Engineer: This site mixes greasy methionine, leucine and aromatic side chains with a scattering of acids, mostly on helices. How does a small protein cover the greasy part while accommodating the charges? The target is a DUF1311 domain-containing protein from Thiotrichaceae, and the binder is a 79-residue minibinder.

Target sequence: MRVHYGIALSLCLLSTPALALKCNPEGTQMEMNQCAADDFAKADQALNDAYQALRKKYKDNKPYLKQLKQAQRAWIKFRDAELAAMFACDDEMRMCWGSMYPLLHLYEKETLTENRTKQLKLYLEKGPNPAAGAMESTSQ

Starting binder: MAFEFFGKEVPESLAKKYKSAETLLRILRAAARVALKGKYPRAIRSMIDDLRAAGFTDEDIEAIFAENEEMAEALRRLQ

A model of the two together, with the target as the first chain:
């Protein structure tokens, strides 16, 4: 299942409605799955924006940028592992979670992603360390 | 392979779709959580439709959803 926002090459197929899935939260399971994919794509973009804003704000703090990058990479691995644990199943996911699995998985992925974004935004607003609010690193 | 759900034996059609009472309840709770975000209310309605098709009355469904605060709230918002 490829409901990614990436190149979304299917956008070039707008003239073939039977091939294009539209988000409809009151629609079929497939239409709801598209809503969940769109919501996650928005959350993923917001996370990337917050991360890049941190890199810009602290562009002159190389030690922080190095560790922030490593922290973000580790968090992505954590998110994937947490989802795997949440939906752990010794059978096919559809057997354990039904046809709802794609929706449920995308919702939890969005939730985890939004929580990380909140944390990064706190770093932007108050600074990234225990002295946050007092430090703003450099009056820069 | 039939199982009991809240004191009722579920018909084979529902038992084939959901493997056990534990699985059915797990999915109901997860769907309620999604519905409470206000995003996909159809997710919980679809499961209610399945319960009705299996012979659960509105009174039965209300009792089932009362087991969990999120499920109870999700049911209220569908009205």
């Amino acid at each position: 299942m490829r409901v990614h926002y990436g190149i979304a090459l299917s956008l070039c197929l707008l003239s073939t409605p039977a091939l294009a899935l539209k988000c409809n939260p009151e629609g079929t399971q497939m239409e709801m799955n598209q809503c969940a994919a769109d919501d996650f794509a928005k959350a993923d973009q917001a996370l990337n924006d917050a991360y890049q804003a941190l890199r810009k704000k602290y562009k002159d703090n190389k030690p922080y940028l190095k560790q922030l990058k490593q922290a973000q990479r580790a968090w992505i691995k954590f998110r994937d592992a947490e989802l795997a644990a949440m939906f752990a199943c010794d059978d096919e996911m559809r057997m354990c979670w039904g046809s709802m699995y794609p929706l449920l998985h995308l919702y939890e992925k969005e939730t985890l992603t939004e929580n990380r974004t909140k944390q990064l935004k706190l770093y932007l607003e108050k600074g990234p360390n225990p002295a946050a609010g007092a430090m703003e690193s450099t009056s820069q | 392979m039939a199982f009991e759900f809240f004191g009722k034996e579920v018909p084979e059609s529902l038992a084939k779709k959901y493997k056990s009472a534990e699985t059915l309840l797990r999915i109901l709770r997860a769907a309620a959580r999604v519905a409470l975000k206000g995003k996909y209310p159809r997710a919980i309605r679809s499961m209610i439709d399945d319960l009705r098709a299996a012979g659960f009355t509105d009174e039965d469904i209300e009792a089932i959803f009362a087991e969990n605060e999120e499920m109870a709230e999700a049911l209220r918002r569908l009205q």

Analyst: Nothing here is measured in a lab; structures and outcomes alike are computed. The binder's second helix lies across target W97, M100, L104 and Y107. The following loop, carrying binder K39 and Y40, reaches target D39, and the third helix meets target E26 and M32. Each round is compared with the best design so far.

Engineer: What's the predicted binding outcome of R26M, in the second helix?

Analyst: A reduction. Binder R26 rests against target W97, and with methionine there is no reliable pose. Methionine keeps a long, flexible chain but lacks a polar tip, which suggests that greasy contact alone isn't enough here. Arginine stays.

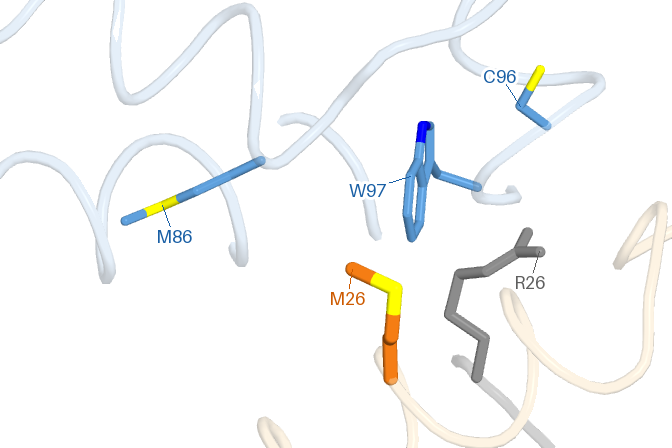
R26M beside target M86, C96 and W97, with the old side chain gray, the new one orange and target residues blue. Dashes in these pictures mark polar contacts in a single prediction; the text counts only contacts that most of the models share.

Engineer: Suppose P41V were introduced at the start of the third helix. What would happen to binding?

Analyst: It would likely improve. Binder P41 only grazes target P25 and E26, and valine makes no consistent contact, but neighbouring binder Y40 now reaches target Y107. The benefit may be indirect, with proline's removal letting the adjacent loop settle differently. This becomes the best design so far.

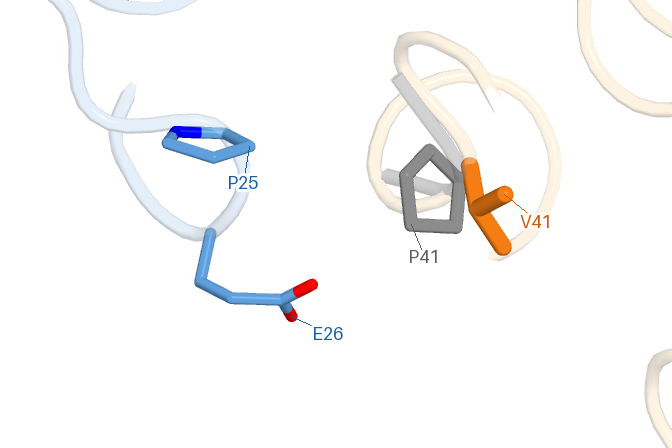
P41V near target P25 and E26.

Engineer: Hypothetically, would I27K, K37A, R42N and A43T together make binding worse or better?

Analyst: Worse, by prediction. Binder K27 keeps isoleucine's contacts with target W97 and M100 and adds a hydrogen bond to the C96 backbone, while binder R26 loses its own bond there. Binder A37 still touches target Y107, N42 bonds to the target's E26 backbone, and T43 keeps target M100 but loses M32. No single swap can be blamed, and none is kept.

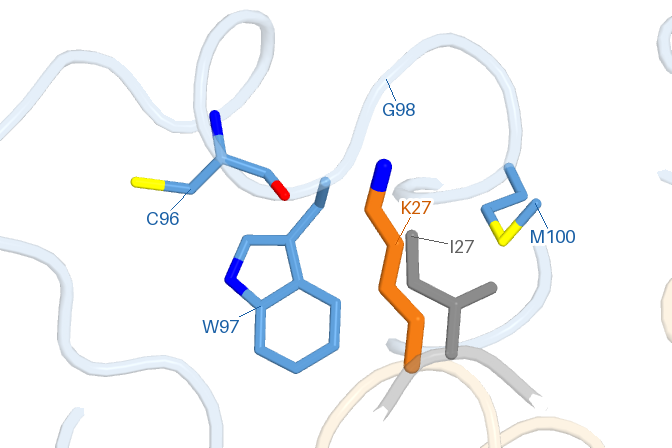
I27K with target C96, W97, G98 and M100.

Engineer: What's the expected outcome of R26P, K37N, Y40W and R42K together?

Analyst: A large reduction, with no dependable pose. The original residues touch target W97, Y107, D39 and M32, among others, so much of the interface changes at once. Proline may strain the helix and tryptophan may crowd its neighbours, but their effects can't be separated.

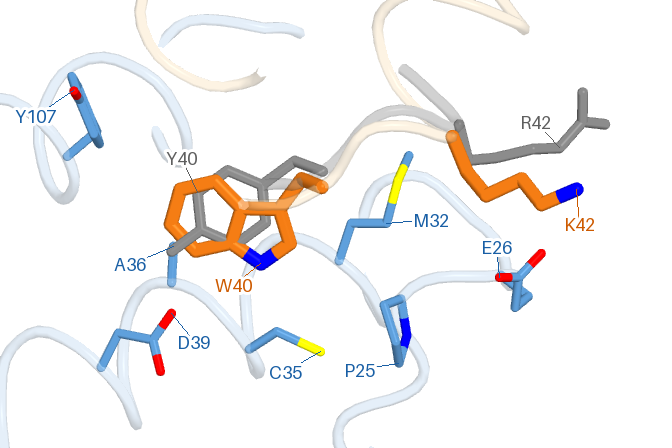
Y40W and R42K among target E26, M32, C35, A36, D39 and Y107.

Engineer: Suppose T23S were introduced in the second helix. What would binding do?

Analyst: Probably change very little. Binder T23 brushes target M95 and C96. Serine, which keeps the hydroxyl and drops a methyl, hydrogen-bonds to the C96 backbone, and binder R33 pairs with target E108. These contacts bring no clear predicted gain, so threonine stays.

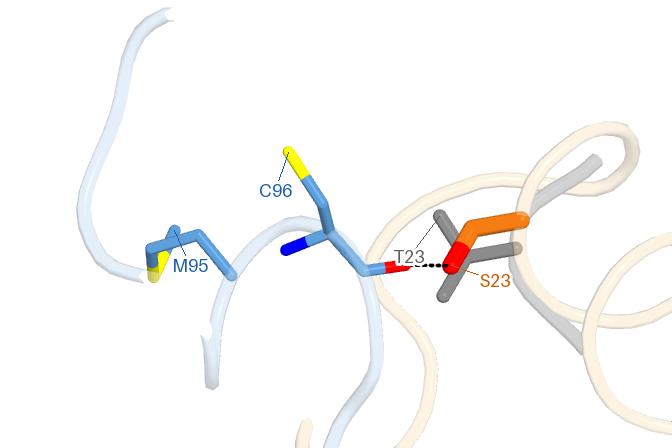
T23S next to target M95 and C96.

Engineer: Would V34P, late in the second helix, hypothetically make binding worse or better?

Analyst: Much worse, in the prediction. Binder V34 leans on target Y107, whereas proline finds no stable contact and the binder shifts. Binder K19, A30 and K37 lose target M95, L104 and Y107 respectively, while binder K17 finds target Q29 and S99. Proline can't donate a backbone hydrogen bond, so it may distort the helix in this setting.

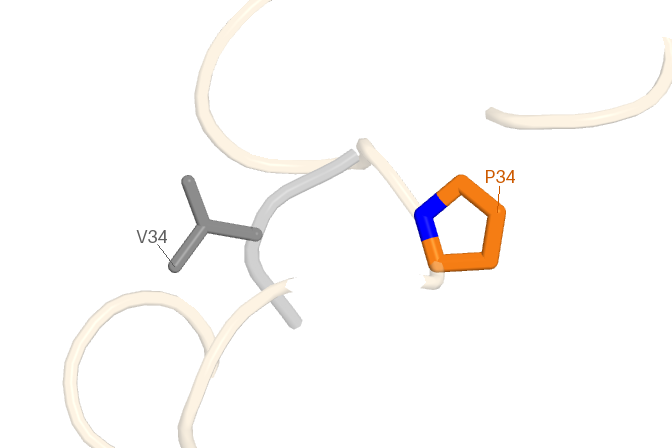
V34P, with the old binder laid onto the new pose and no target residue close enough to draw.

Engineer: What's the predicted outcome of I27T alone?

Analyst: A large drop. Binder I27 nestles against target W97 and M100. Threonine keeps M100 but trades the close fit against W97 for a hydrogen bond to its backbone. With these neighbours, that bond apparently doesn't repay the lost nonpolar contact.

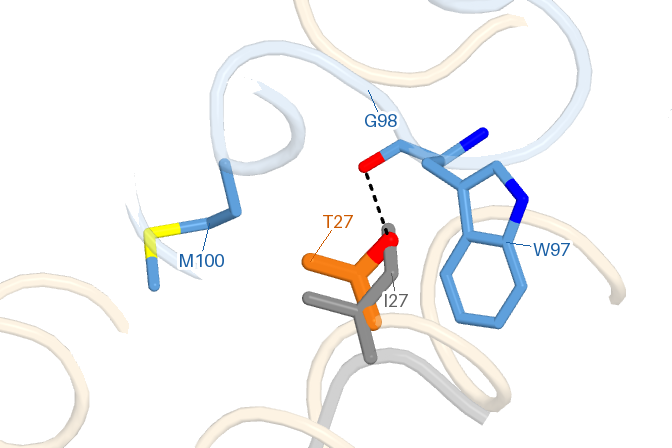
I27T beside target W97, G98 and M100.

Engineer: Suppose R26E were introduced. What would happen?

Analyst: Binding would probably weaken sharply, and no credible pose emerges. In the best design so far, binder R26 lies against target W97 and hydrogen-bonds to the C96 backbone. Glutamate's side chain, like methionine's, can't donate such a bond, and it also brings negative charge to an acidic surface. Either could contribute.

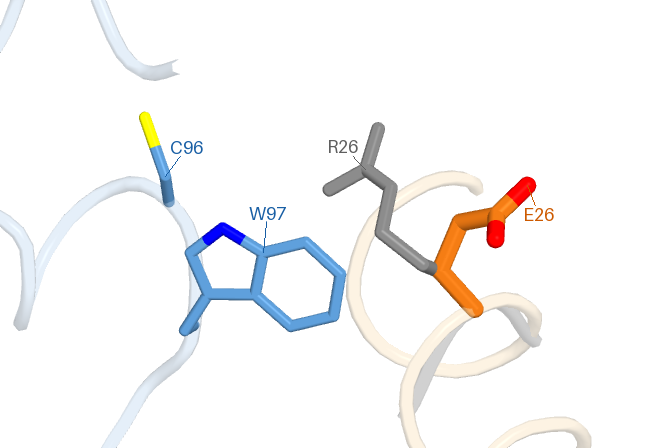
R26E near target C96 and W97.

Engineer: Hypothetically, is binding worse or better with R42Y, in the third helix?

Analyst: Predicted to be worse. Binder R42 stretches along target E26 and M32. Tyrosine keeps E26 and touches P25, but leaves M32. A rigid, neutral ring may suit this spot beside an acid less well than a flexible, positive chain.

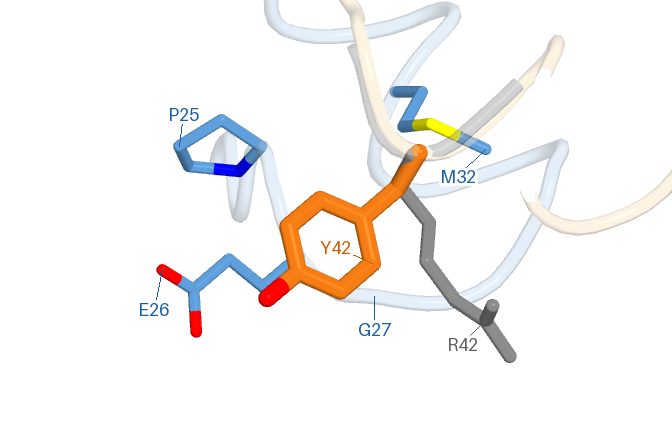
R42Y with target P25, E26, G27 and M32.

Engineer: What's the computed outcome of K39N, in the loop after the second helix?

Analyst: A large reduction. Binder K39 forms salt bridges with target D39 and E110 and lies against Y107. With asparagine, no pose can be trusted. It is short and neutral, so it probably can't span or compensate those acids.

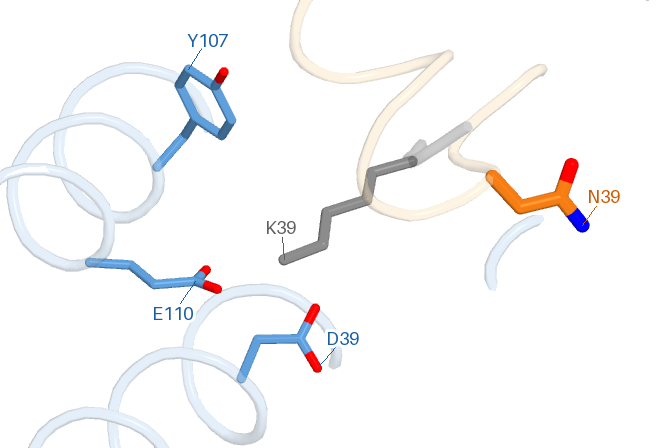
K39N near target D39, Y107 and E110.

Engineer: Suppose I27L, R33F, V34T and K39H went in together. What then?

Analyst: Binding would probably fall steeply, again without a reliable pose. Binder R33 has no consistent partner beforehand, but I27 touches target W97 and M100, V34 touches target Y107, and K39 bridges the acids. Losing that lysine is a plausible cause, though this round doesn't isolate it.

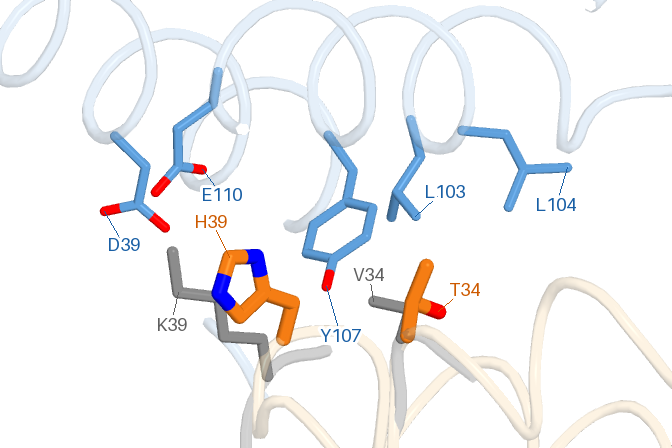
K39H and V34T laid onto the earlier design's pose, near target D39, L103, L104, Y107 and E110.

Engineer: Would K19V, in the loop before the second helix, make binding worse or better?

Analyst: Neither, according to the prediction. Valine touches target M95 just as lysine does, and binder T23 gains contact with target W97 and a hydrogen bond to the M95 backbone. Nonpolar contact seems sufficient at position 19 in this design, but with no clear advantage, lysine stays.

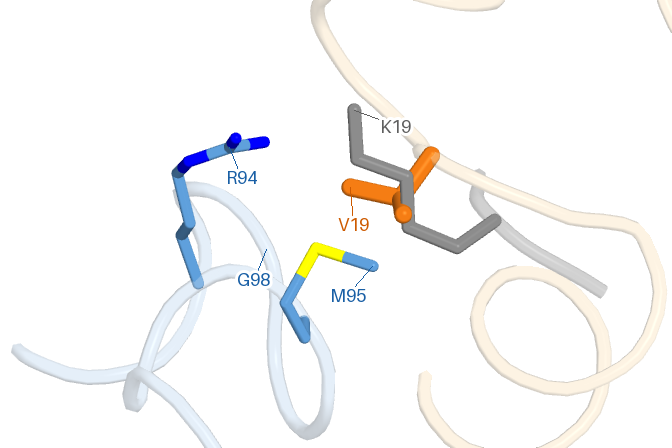
K19V beside target R94, M95 and G98.

Engineer: What's the predicted outcome of K39H by itself?

Analyst: A large reduction. Histidine holds none of lysine's contacts with target D39, E110 and Y107, and binder Y40 also loses target Y107. Binder K37 picks up target E110 and binder R33 touches target Y107, without making up the loss. Histidine is shorter and mostly neutral, so, as with asparagine, reach and charge look like the missing ingredients.

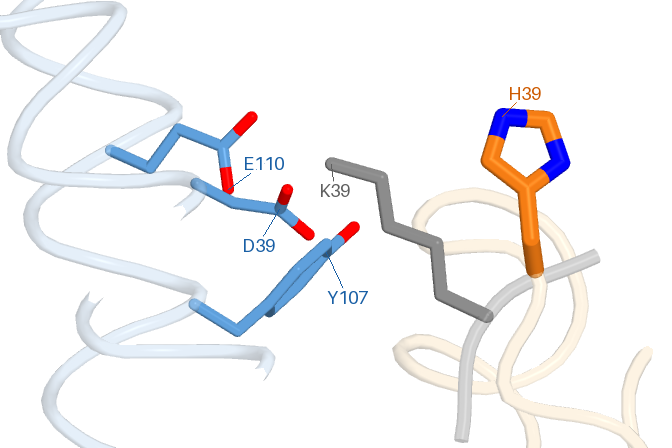
K39H with target D39, Y107 and E110.

Engineer: Suppose L14F, R26Q, V41P and A43P were combined. What would happen to binding?

Analyst: It would probably weaken greatly, with no convincing pose. Binder L14, in the first helix, and V41 have no lasting target contacts, whereas R26 meets target C96 and W97, and A43 sits against target M32 and M100. The set undoes the earlier P41V gain and adds another proline to the third helix, but no swap's share is known.

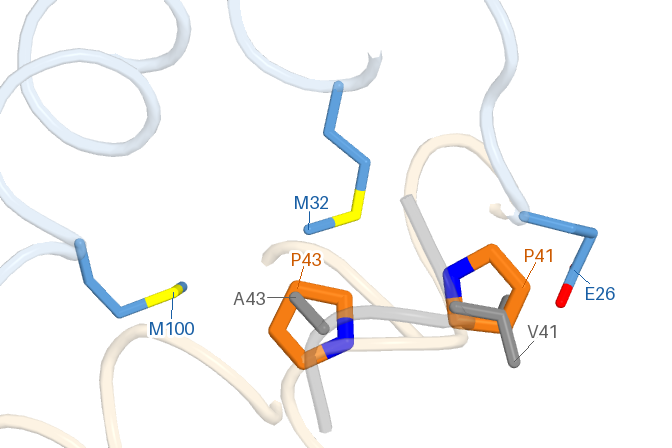
A43P and V41P near target E26, M32 and M100.

Engineer: Hypothetically, would Y40L make binding worse or better?

Analyst: Far worse, as modelled. Binder Y40 fits among target C35, A36, L103 and Y107 and hydrogen-bonds to D39. Leucine keeps L103 and Y107 and adds M100, but loses C35, A36 and D39. Binder R42 also loses target M32, despite new polar contacts elsewhere. Tyrosine's long ring and hydroxyl appear to connect parts of the site that leucine can't.

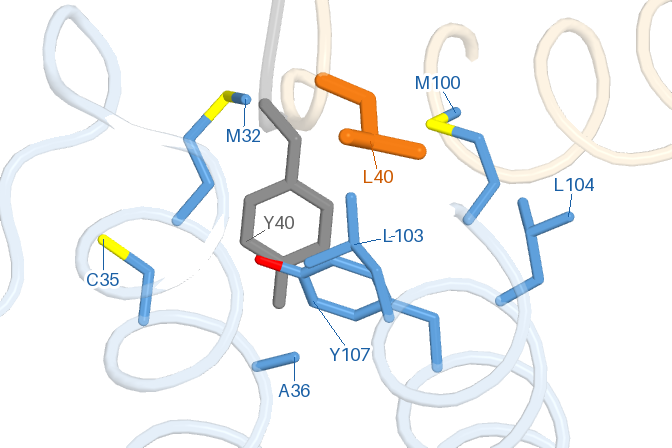
Y40L among target M32, C35, A36, M100, L103 and Y107.

Engineer: What's the predicted outcome of T23S, R26Q, I27T and V34P together?

Analyst: A large improvement. Binder S23 and Q26 both hydrogen-bond to the target's C96 backbone, and Q26 keeps contact with W97. Binder T27 rests on target M100, and P34 now sits against target Y107, which binder K37 leaves. Binder K19 gains a salt bridge to target D90 and a backbone hydrogen bond with M95, while binder R33 pairs with target E108.

Alone, T23S is predicted to change little, and I27T and V34P to hurt badly. Together with R26Q, they may let the helix seat differently, though the contacts don't fully explain the reversal. The whole set is carried forward as the best design so far.

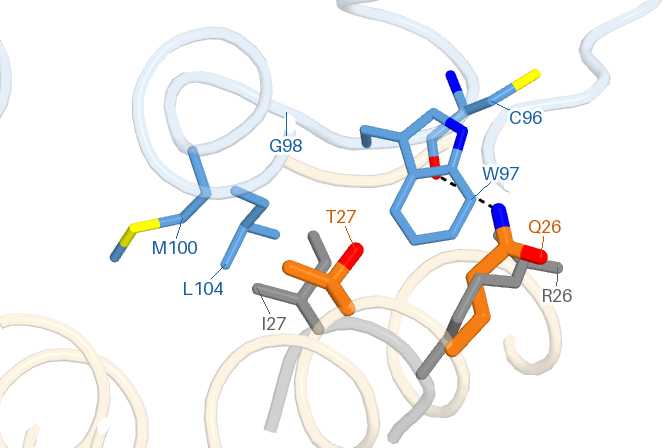
I27T and R26Q with target C96, W97, G98, M100 and L104.

Engineer: Suppose S23E, R33Y, Y40W and R42I were added to that. What would happen?

Analyst: Binding would probably weaken drastically, and no dependable pose remains. Each original residue makes a polar contact: binder S23 with the target's C96 backbone, R33 with target E108, Y40 with target D39, and R42 with the target's G27 backbone. Disturbing them all could be the cause, but I can't single one out.

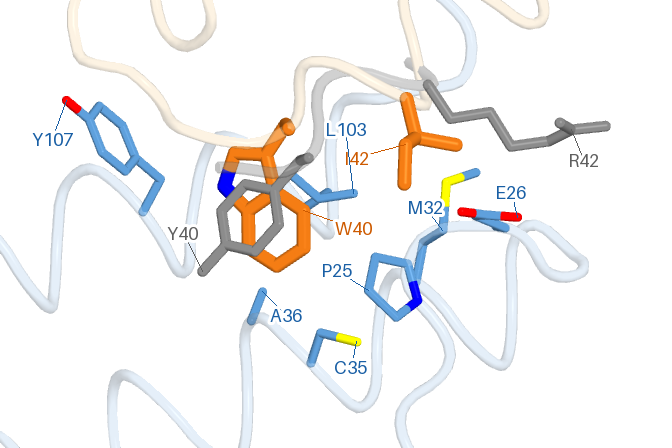
Y40W and R42I near target E26, M32, C35, A36, L103 and Y107.

Engineer: Would Y18K, A30R, Y40Q and R42Y together make binding worse or better?

Analyst: Much worse, by prediction, with the pose unresolved. Binder Y18, in a loop, only skims target M95, W97 and G98. Binder A30 sits against target L104, where arginine may be too bulky, and the swaps at 40 and 42 replace residues that are each costly to change alone in an earlier design. Their separate effects here are unknown.

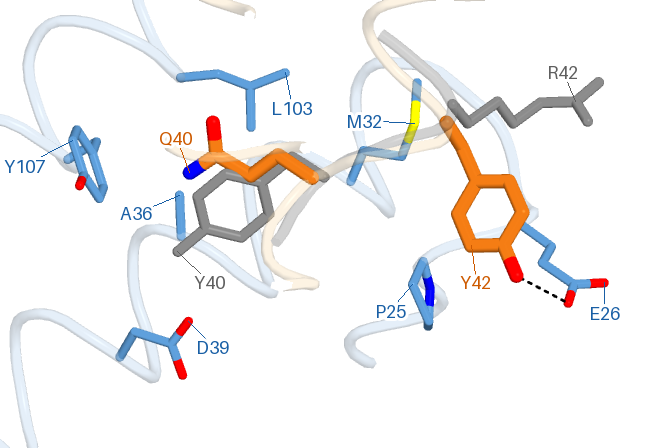
Y40Q and R42Y near target E26, M32, A36, D39, L103 and Y107.

Engineer: Which design comes out best overall?

Analyst: The one carrying P41V, T23S, R26Q, I27T and V34P. It is predicted to bind far better than the start, with a confidently modelled interface.

Final binder: MAFEFFGKEVPESLAKKYKSAESLLQTLRAAARPALKGKYVRAIRSMIDDLRAAGFTDEDIEAIFAENEEMAEALRRLQ

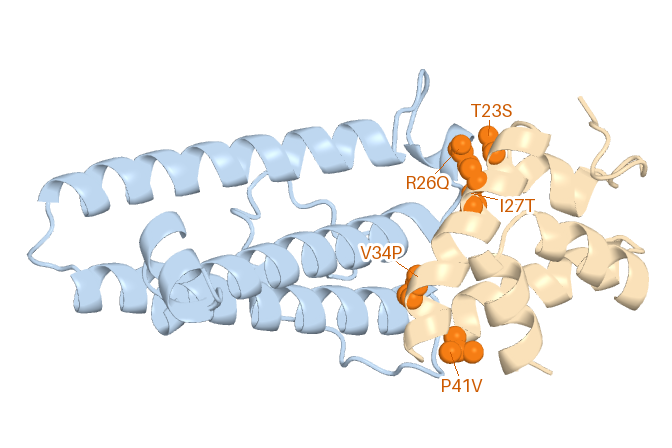
The final complex, with the target pale blue, the binder pale orange and side chains that differ from the start as orange spheres.

Engineer: So what does this target want from a binder?

Analyst: The predictions favor a long, positive side chain at binder position 39, between target D39 and E110, and tyrosine at 40, lying among target C35, A36, L103 and Y107 and bonding to D39. They prefer arginine to tyrosine at 42, beside target E26 and M32, and valine to proline at 41.

Along the second helix, they favor side chains at 23 and 26 that can donate hydrogen bonds to the target's C96 backbone, with 26 also covering W97. In the final model, compact binder residues T27, A30 and P34 meet target M100, L104 and Y107, while binder A43 and M47 also cover M100. Binder K19 pairs with target D90 and D91, and binder R33 with target E108, though neither pairing is shown to be essential.

The predictions argue against asparagine or histidine at 39, leucine at 40, and methionine or glutamate at 26. They also warn against taking threonine at 27 or proline at 34 alone: both are favored only as part of the set with S23 and Q26.